Side-chain replacements in a nanobody against an M23 family metallopeptidase

The target was an M23 family metallopeptidase from an unclassified Corynebacterium, possibly a single domain of it.

Target sequence: MLLGLFPFPIPSRATSTTPLERNYISPITATADPGKITHGFDPPKKKWLAGHRGVDLAATVGQDIYAAQDGVIAFVGIVAGTPVLSIDHNDGIRTTYQPIDVTNPDISQGTVIQAGQVIGKLSPVGISHGQGLHWGARTGKDTYINPLSLLGAPVIRLKPLSNQ

Starting nanobody, numbered sequentially rather than by an antibody scheme: QVQLQESGGGLVQAGGSLRLSCAASGSISSLNRMGWYRQAPGKLRELVAAIYITGVIRYADSVKGRFTISRDNAKNTVYLQMNSLKAEDTAVYYCNAQDNDGDDFEAYWGQGTQVTVSS

Folding the sequences together gives this model.
């Protein structure tokens, strides 16, 4: 039985066939535990259809929001009345955080960010459906992935849709 | 909508140098990020270097100090200067570009150029 969840020491099995281990953290908990999921990932079949292109995570207005992984700030601004921040990660994934007030003036497009760094606070401003954070992940235009699939250890997997 | 044209690949002896170029053309609004990935046989595609329109640069650890990325924003062209080449640098090198649309983006890929480093 495993184990200890804090990061494995460099394992003797450095030749693992897994090409890239994604050890993202939740923007709410700053750990692999996502926190309370209030609305799951349900992408539309066509881009004009209704759906849910990320997940909603319970959070309170003013709560700190954390970068889910190392990267570079790709966008900070207002999208359809909602304040939004996005981060480009080295693996080609862009994560998006909304509604978020970016209060640190040193955080702007091009800023280098580390996982777990505070990137802003949950904003009361937005047309979004919830009291929480909408967290999204994409690999290109209209190519959304479930951001929960990016979370690292512990070994507990949230894979209700992995067989679809 | 955007086409990427790589050039500068080829065969080179270990310790040698090559310079790759990639020019973007087509319907371009603003390329937030341009860069290079590589793929060797039997391996996954990996980031080599990326340069953002803001001037921020990222390198893979395996190439730091040997490779230099630069870009000419007016020409939408990115360059990769590869010095002190090693056999493990042998791969197909792919240009990659990213065009922002607010918080969204579009990603484009070149067809690749072969770099072969002989001992």
């Amino acid at each position: 039985m495993l184990l200890g969840l804090f990061p494995f020491p460099i394992p003797s099995r450095a030749t693992s066939t897994t090409p890239l281990e994604r050890n993202y953290i939740s923007p709410i908990t700053a750990t692999a535990d996502p926190g309370k999921i209030t609305h799951g990932f349900d992408p539309p079949k066509k881009k004009w259809l209704a759906g849910h292109r990320g997940v909603d995570l319970a959070a309170t207005v003013g709560q700190d929001i954390y970068a889910a992984q190392d990267g570079v700030i790709a966008f900070v601004g207002i999208v359809a009345g909602t304040p939004v921040l996005s981060i480009d990660h080295n693996d080609g994934i862009r994560t998006t955080y909304q509604p978020i007030d970016v209060t640190n003036p040193d955080i702007s497009q091009g800023t280098v960010i580390q996982a777990g760094q505070v990137i802003g606070k949950l904003s009361p401003v937005g047309i979004s459906h919830g009291q929480g954070l909408h967290w999204g992940a994409r690999t290109g235009k209209d190519t959304y992935i479930n951001p929960l699939s990016l979370l690292g250890a512990p070994v507990i997997r949230l894979k209700p849709l992995s067989n679809q | 909508q955007v086409q990427l044209q790589e050039s500068g690949g080829g065969l080179v002896q270990a310790g040698g140098s090559l310079r790759l170029s990639c020019a973007a053309s087509g319907s371009i609004s603003s390329l937030n990020r341009m860069g290079w990935y590589r793929q060797a046989p039997g391996k996954l595609r990996e980031l080599v270097a990326a340069i953002y329109i803001t001037g921020v640069i990222r390198y893979a650890d395996s190439v730091k100090g040997r490779f230099t990325i630069s870009r000419d924003n007016a020409k939408n062209t990115v360059y990769l200067q590869m010095n002190s080449l090693k056999a493990e640098d042998t791969a197909v090198y792919y240009c990659n570009a990213q065009d922002n649309d607010g918080d969204d983006f579009e990603a484009y890929w070149g067809q690749g150029t072969q770099v072969t480093v002989s001992s």

Every structure and binding outcome described here was computed, not measured.

The Asn100Gln variant's affinity was estimated to be far higher than that of the starting design. In the binder's CDR3, Asn100 had hydrogen-bonded to target Arg94. Glutamine, one methylene longer, kept that bond and also reached the backbone of target Ala74. The binder shifted, forming hydrogen bonds from its Gln98, Asp103 and Glu106 to target Arg94, Ser86 and Lys141, respectively, while its Asp104 lost a backbone bond to Arg94. The longer amide probably allowed the whole loop to settle better. This variant became the reference, the best design so far and the basis for further replacements.

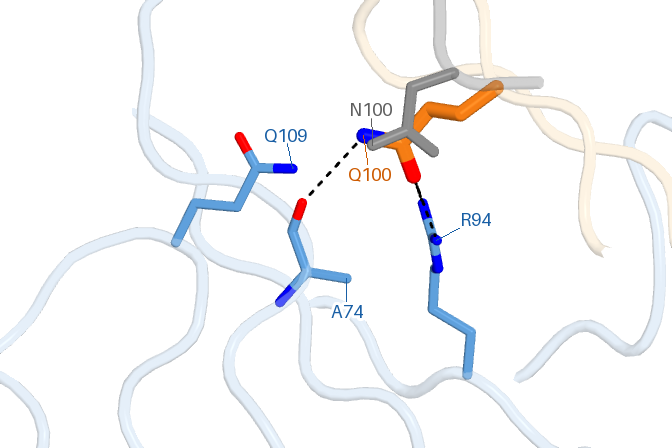
Asn100Gln is shown with the old side chain in gray, the new one in orange, and target Ala74, Arg94 and Gln109 in blue. Only one of the repeated predictions is pictured each time, with dashes for its possible hydrogen bonds; the text counts only contacts that most of the models share.

Val56Gly was predicted to bind far more weakly than the reference. Val56, in CDR2, had rested against target Gly110, and the variant could not be placed reliably on the target. Glycine removes the side chain and loosens the backbone, either of which could have undermined this contact.

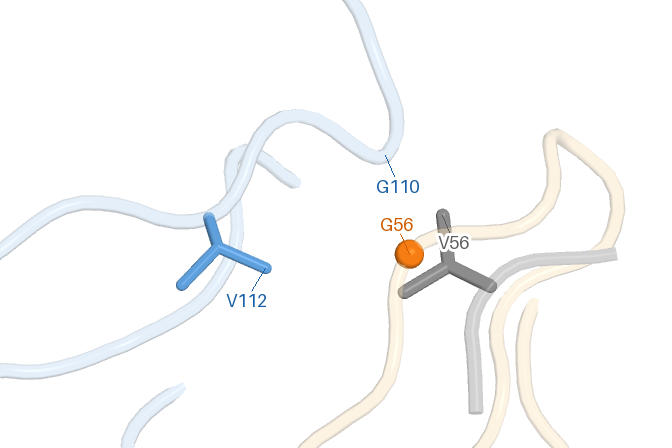
Val56Gly is shown beside target Gly110 and Val112.

The Glu106Lys variant's computed affinity seemed much lower than the reference's. Glu106, in CDR3, had lain against target Lys141 and hydrogen-bonded to its backbone. No dependable complex emerged, but a plausible reading is that lysine removed a hydrogen-bond acceptor and put a positive charge beside another.

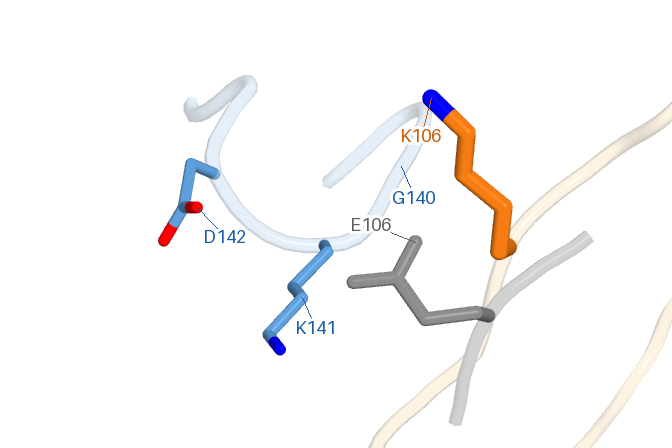
Glu106Lys is shown with target Gly140, Lys141 and Asp142.

Asn32Tyr counted as a loss for predicted binding. In CDR1, Asn32 had hydrogen-bonded to target Gln109. Tyrosine instead touched Gln109 and Ala74 and bonded to the backbone of target Ile73. Despite gains elsewhere, including a salt bridge from binder Asp103 to target Arg94, binder Tyr37 and Gln98 lost their hydrogen bonds to target Asn90 and Arg94, respectively. Accommodating the large ring may have cost more than it returned.

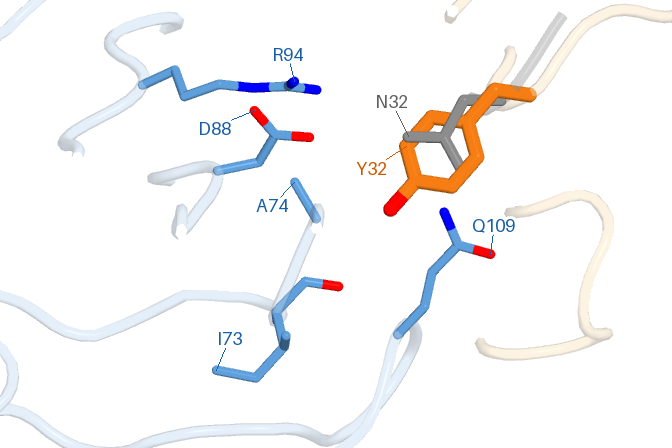
Asn32Tyr is shown with target Ile73, Ala74, Asp88, Arg94 and Gln109.

The affinity of Asn32Ser + Phe105Thr was estimated to be far below the reference's. Besides Asn32's bond to target Gln109, this pair altered CDR3 where Phe105 had lain across target Arg94, Arg138, Thr139 and Gly140. The variant's placement was too uncertain to interpret. Threonine would cover much less surface than the ring, although the two replacements could not be judged separately.

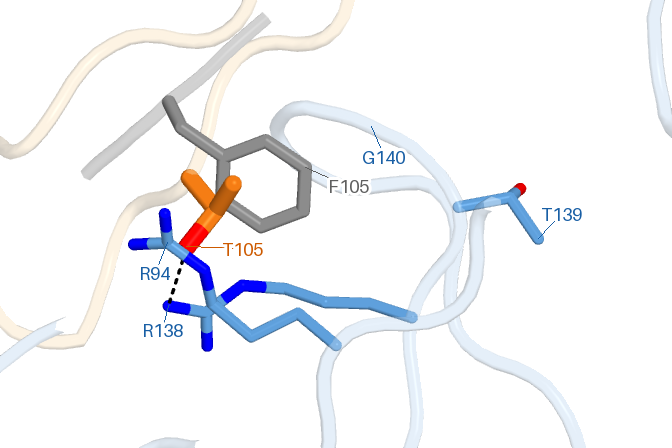
Phe105Thr is shown with target Arg94, Arg138, Thr139 and Gly140.

Gln98Glu + Asp103Ala was predicted to bind much more weakly than the reference and gave no trustworthy complex. In CDR3, Gln98 had hydrogen-bonded to target Asp88 and Arg94. Asp103 had touched target Phe75 and Val79, hydrogen-bonded to Ser86 and formed a salt bridge with Arg138. Alanine can make neither of those polar side-chain interactions, while glutamate brought a charge to position 98. Either change could have mattered.

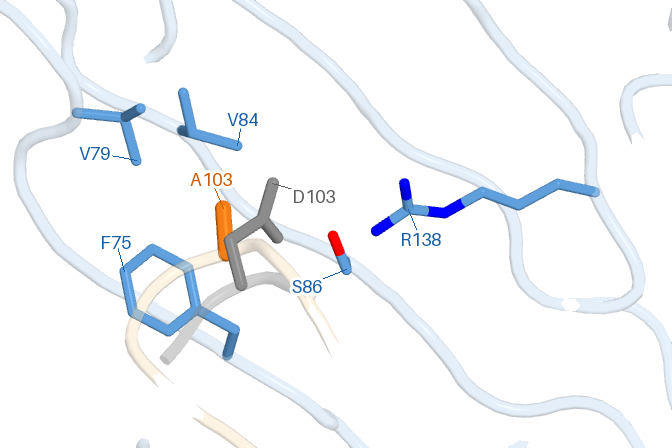
Asp103Ala is shown with target Phe75, Val79, Val84, Ser86 and Arg138.

For Asp103Asn + Glu106Ile, the modelled affinity appeared far lower than the reference's. Asparagine kept Asp103's shape but not the charge that paired with target Arg138, and isoleucine lacked Glu106's ability to hydrogen-bond near target Lys141. With no reliable structure, the likeliest inference is that CDR3 suffered from losing negative charge opposite these basic residues.

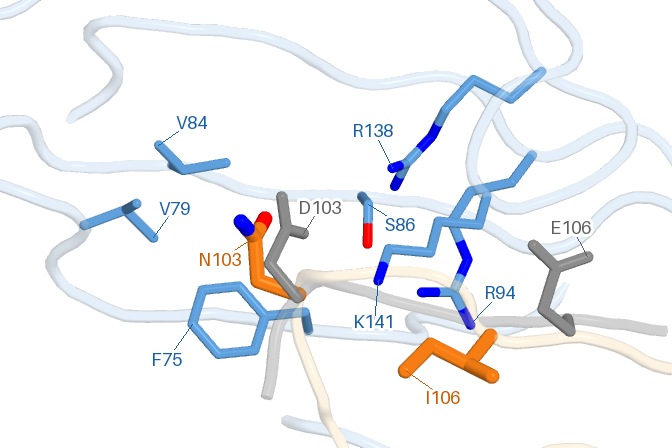
Asp103Asn + Glu106Ile is shown with target Phe75, Val79, Val84, Ser86, Arg94, Arg138 and Lys141.

Thr54Ala + Gly102Lys amounted to a heavy loss for predicted binding. Thr54, in CDR2, had leaned on target Gln109 and Gly110, while Gly102, in CDR3, had only grazed target Phe75. The variant found no well-defined position. A smaller contact surface at 54 or a long, charged side chain at 102 might have been responsible.

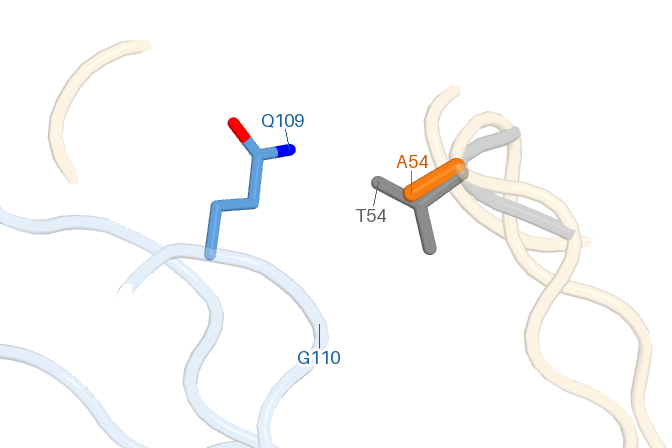
Thr54Ala is shown near target Gln109 and Gly110, with the variant laid onto the earlier design's pose.

The Val56Thr + Gln98Glu variant's affinity was estimated to be higher than the reference's. Threonine has valine's branched shape but carries a hydroxyl. Where Val56 had simply touched target Gly110, Thr56 hydrogen-bonded to its backbone and contacted target Val72. Glu98 exchanged glutamine's hydrogen bonds for a salt bridge with target Arg94, at the price of lying near the like-charged target Asp88. Either replacement could have supplied the gain, and both entered the new reference. Since Glu98 was acceptable here, Asp103Ala became the likelier cause of that earlier pair's decline.

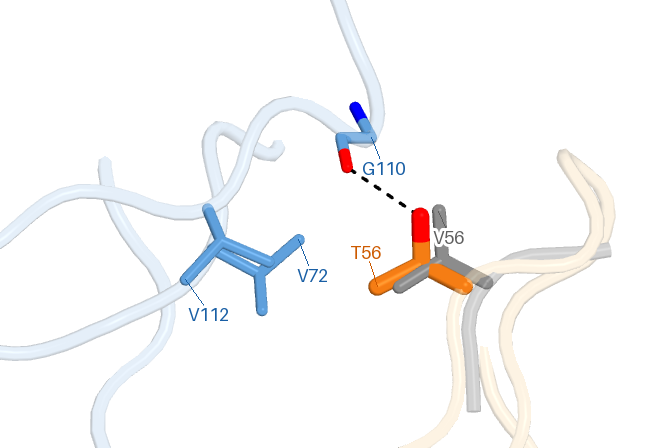
Val56Thr is shown with target Val72, Gly110 and Val112.

Asp103Ile + Ala107Asp was predicted to bind far more weakly than the reference. Ile103 made nonpolar contacts with target Val79 and Val84 but gave up aspartate's bonds to Ser86 and Arg138. Position 107 in CDR3, formerly just brushing target Thr139, now formed a salt bridge with target Arg13. The binder moved, and its Tyr37 and Leu47 lost hold of target Asn90. The new contacts apparently did not compensate for the old ones.

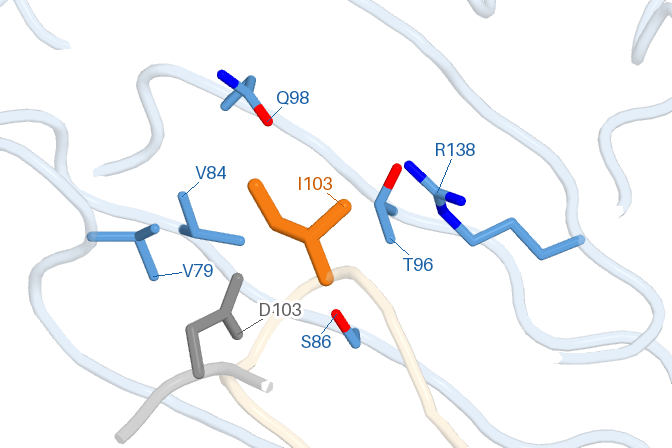
Asp103Ile is shown with the old binder laid onto the new pose, among target Val79, Val84, Ser86, Thr96, Gln98 and Arg138.

The computed affinity of Asn32Ser + Arg58Leu seemed higher than the reference's. Ser32 kept only a faint contact with target Gln109 in place of a hydrogen bond. In CDR2, Arg58 had touched target Val72, whereas Leu58 nestled against target Asp88, His89 and Asn90. The binder shifted so that its Arg33 formed a salt bridge with Asp88, though close to the positive target Arg94, and its framework Leu47 reached target Gly92. Binder Thr54 left target Gln109 and Gly110. The compact leucine may have permitted a better fit, but its contribution was not isolated. Both replacements were carried into the new reference.

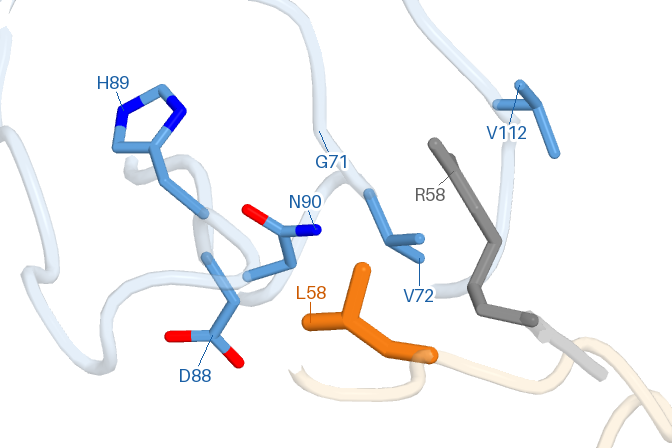
Arg58Leu is shown with target Gly71, Val72, Asp88, His89, Asn90 and Val112.

Thr56Asn + Gly102Lys was about neutral for predicted binding, so the reference stayed. Asn56 preserved the hydrogen bond to the backbone of target Gly110 and traded contact with Val72 for Val112, while binder Thr54 returned to Gly110. Lys102, like glycine, scarcely met target Phase-adjacent surface at Phe75. This suggested that another small polar residue could serve at 56 and that lysine was tolerable at 102, at least in this setting.

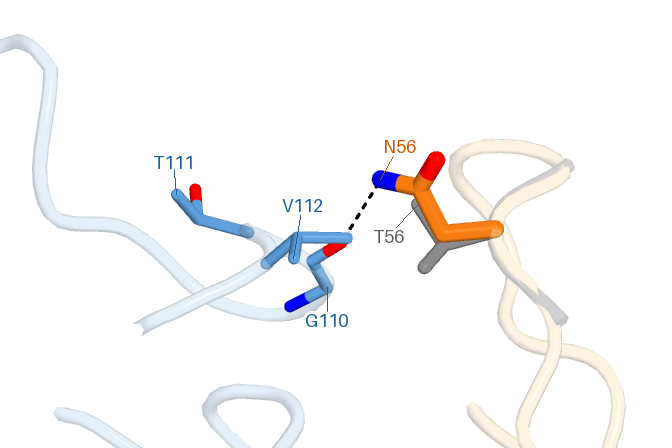
Thr56Asn is shown near target Gly110, Thr111 and Val112, with the old binder laid onto the new pose.

The affinity of Ser32Gln + Phe105Ile was estimated to be close to the reference's, and neither replacement was kept. Gln32 made fuller contact with target Gln109 than serine had. Ile105 left phenylalanine's site on target Arg94, Arg138 and Gly140 for target Phe75. Binder Asp103 lost its salt bridge with Arg138 but gained contacts with target Gly77 and Ile78, including a hydrogen bond to the latter's backbone. CDR3 seemed to have found a comparable alternative arrangement.

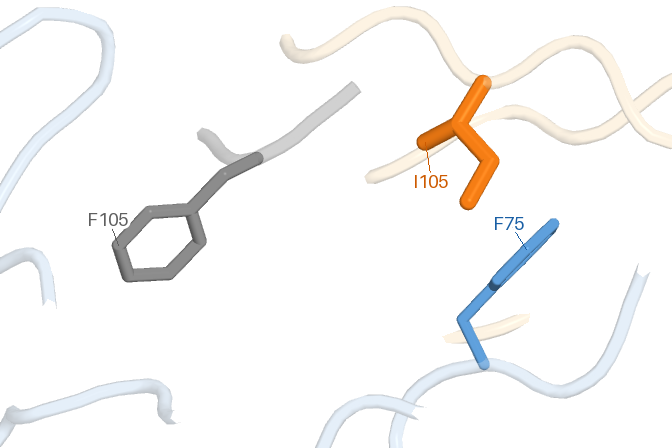
Phe105Ile is shown near target Phe75, with the old binder laid onto the new pose.

Phe105Asp was predicted to bind more weakly than the reference. Aspartate might have seemed a good partner for target Arg94 and Arg138, but it paired with neither and only skimmed target Lys141. Binder Tyr59 also lost its backbone hydrogen bond to target Asn90. Arginines offer flat faces and aliphatic stems as well as charge, so the loss probably reflected the missing hydrophobic bulk at 105.

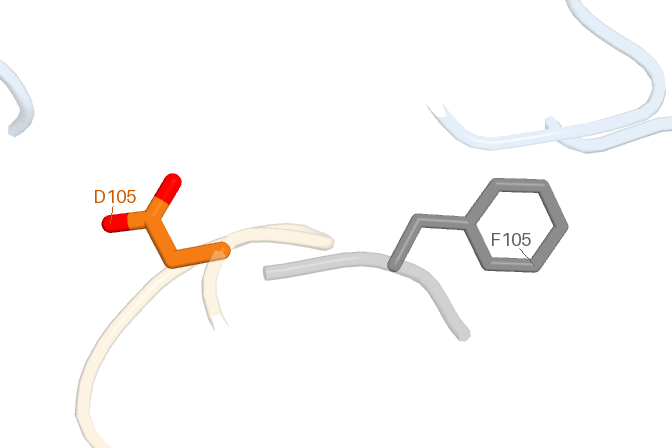
Phe105Asp is shown with the old binder laid onto the new pose and no target residue close enough to be drawn.

For Thr56Ala + Leu58Asn, the modelled affinity appeared much lower than the reference's, and the binding geometry was left unresolved. Alanine removed the hydroxyl available to target Gly110 and reduced the surface facing Val72. Asparagine put a polar group where leucine had fitted against target Asp88, His89 and Asn90. Either could have weakened the hold of CDR2.

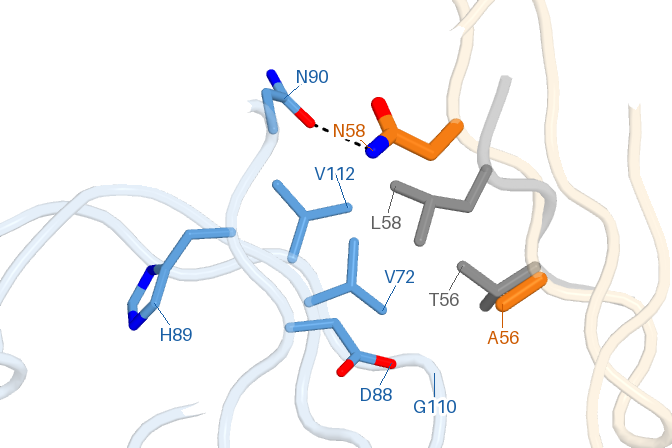
Thr56Ala + Leu58Asn is shown with target Val72, Asp88, His89, Asn90, Gly110 and Val112.

Tyr52Phe + Asp103Glu came out roughly even with the reference in predicted binding and was not adopted. In CDR2, Phe52 lost tyrosine's hydrogen bond to target Asp88 but stayed against Val72 and Asp88 and added Ala74. Glu103 touched target Phe75 and Val79 without aspartate's bonds to Ser86, Arg94 and Arg138, while binder Gly102 gained a backbone bond to Arg94. Keeping the ring at 52 and the charge at 103 may have mattered more than the individual bonds.

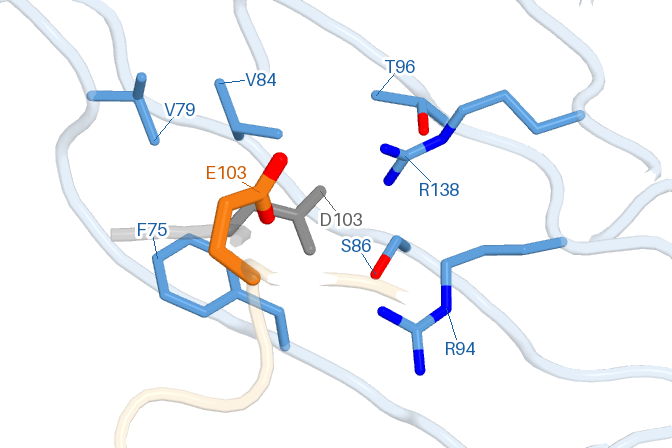
Asp103Glu is shown with target Phe75, Val79, Val84, Ser86, Arg94, Thr96 and Arg138.

The Leu58Ser + Phe105Trp variant's affinity was estimated to be far lower than the reference's. Trp105 retained phenylalanine's partners, target Arg94, Arg138 and Gly140. Ser58, however, left target Asp88, His89 and Asn90 and made only glancing contact with Val72. As the binder shifted, its Leu47 and Tyr52 lost their packing against target Gly92 and Asp88, respectively. This pointed toward the loss of leucine, although the larger tryptophan could also have displaced the binder.

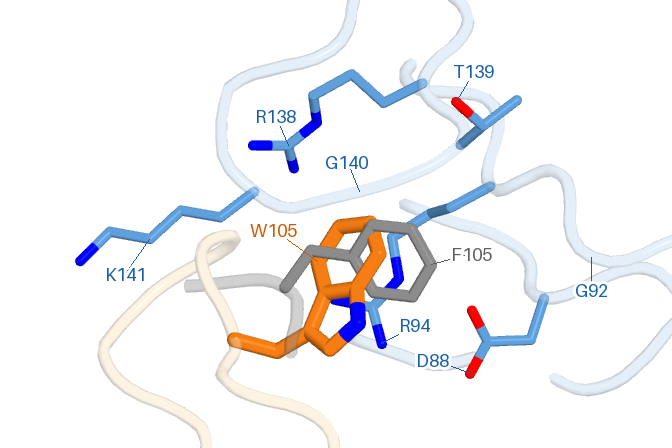
Phe105Trp is shown with target Asp88, Gly92, Arg94, Arg138, Thr139, Gly140 and Lys141.

Arg33Met + Thr56Tyr was predicted to bind much more weakly than the reference. Methionine could not maintain the salt bridge from Arg33, in CDR1, to target Asp88, and tyrosine introduced a large ring where threonine had fitted against target Val72 and Gly110. No credible complex was obtained, so lost charge pairing and crowding both remained possible explanations.

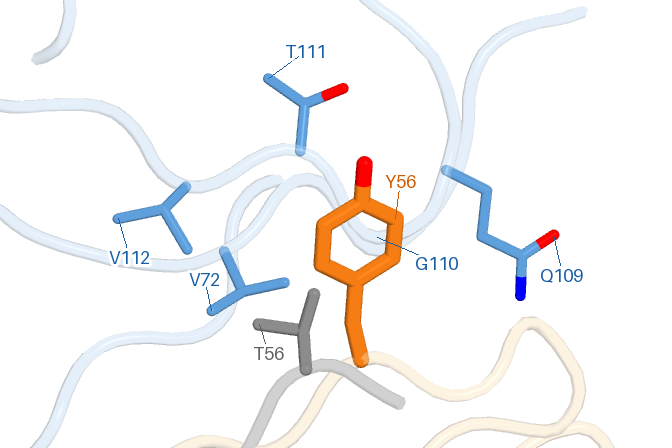
Thr56Tyr is shown with target Val72, Gln109, Gly110, Thr111 and Val112.

The best design overall was therefore the standing reference, Asn32Ser + Val56Thr + Arg58Leu + Gln98Glu + Asn100Gln. Its interface was modelled with confidence, and its predicted binding was far stronger than that of the starting nanobody.

Final sequence: QVQLQESGGGLVQAGGSLRLSCAASGSISSLSRMGWYRQAPGKLRELVAAIYITGTILYADSVKGRFTISRDNAKNTVYLQMNSLKAEDTAVYYCNAEDQDGDDFEAYWGQGTQVTVSS

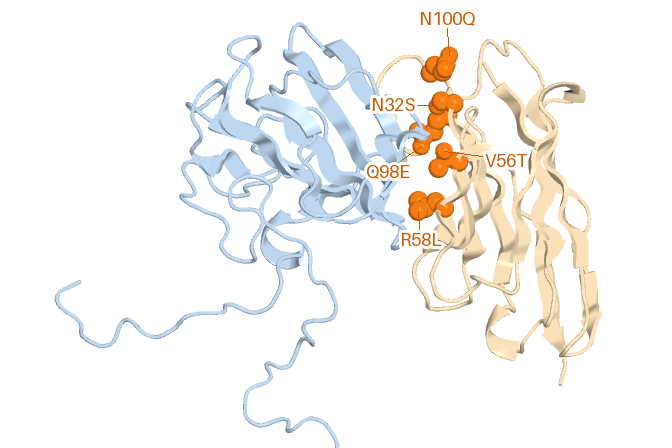
The whole final complex is shown with the target in pale blue, the binder in pale orange, and side chains that differ from the start as orange spheres.

For this target, the predictions favored an acidic CDR3 facing Arg94, Arg138 and Lys141. On the binder, that meant glutamate at 98 and 106 and either aspartate or glutamate at 103. They also favored glutamine at 100, which in the final complex hydrogen-bonded to target Gln109, and a sizeable hydrophobic residue at 105, with phenylalanine covering the target arginines and isoleucine tolerated in one combination.

Across the rest of the interface, the predictions favored an aromatic ring at binder position 52 against target Val72, a small hydrogen-bonding side chain at 56 for the backbone of target Gly110, and leucine at 58 against target Asp88 to Asn90. Binder Arg33 paired with Asp88, while Leu47, Tyr59 and Asp61 held Asn90. Several of these preferences rested on paired replacements and were correspondingly less certain. The changes to avoid, by the same predictions, were removing the charge at 103, lysine at 106, aspartate at 105, glycine at 56 and tyrosine at 32, with small polar residues at 58 also suspect.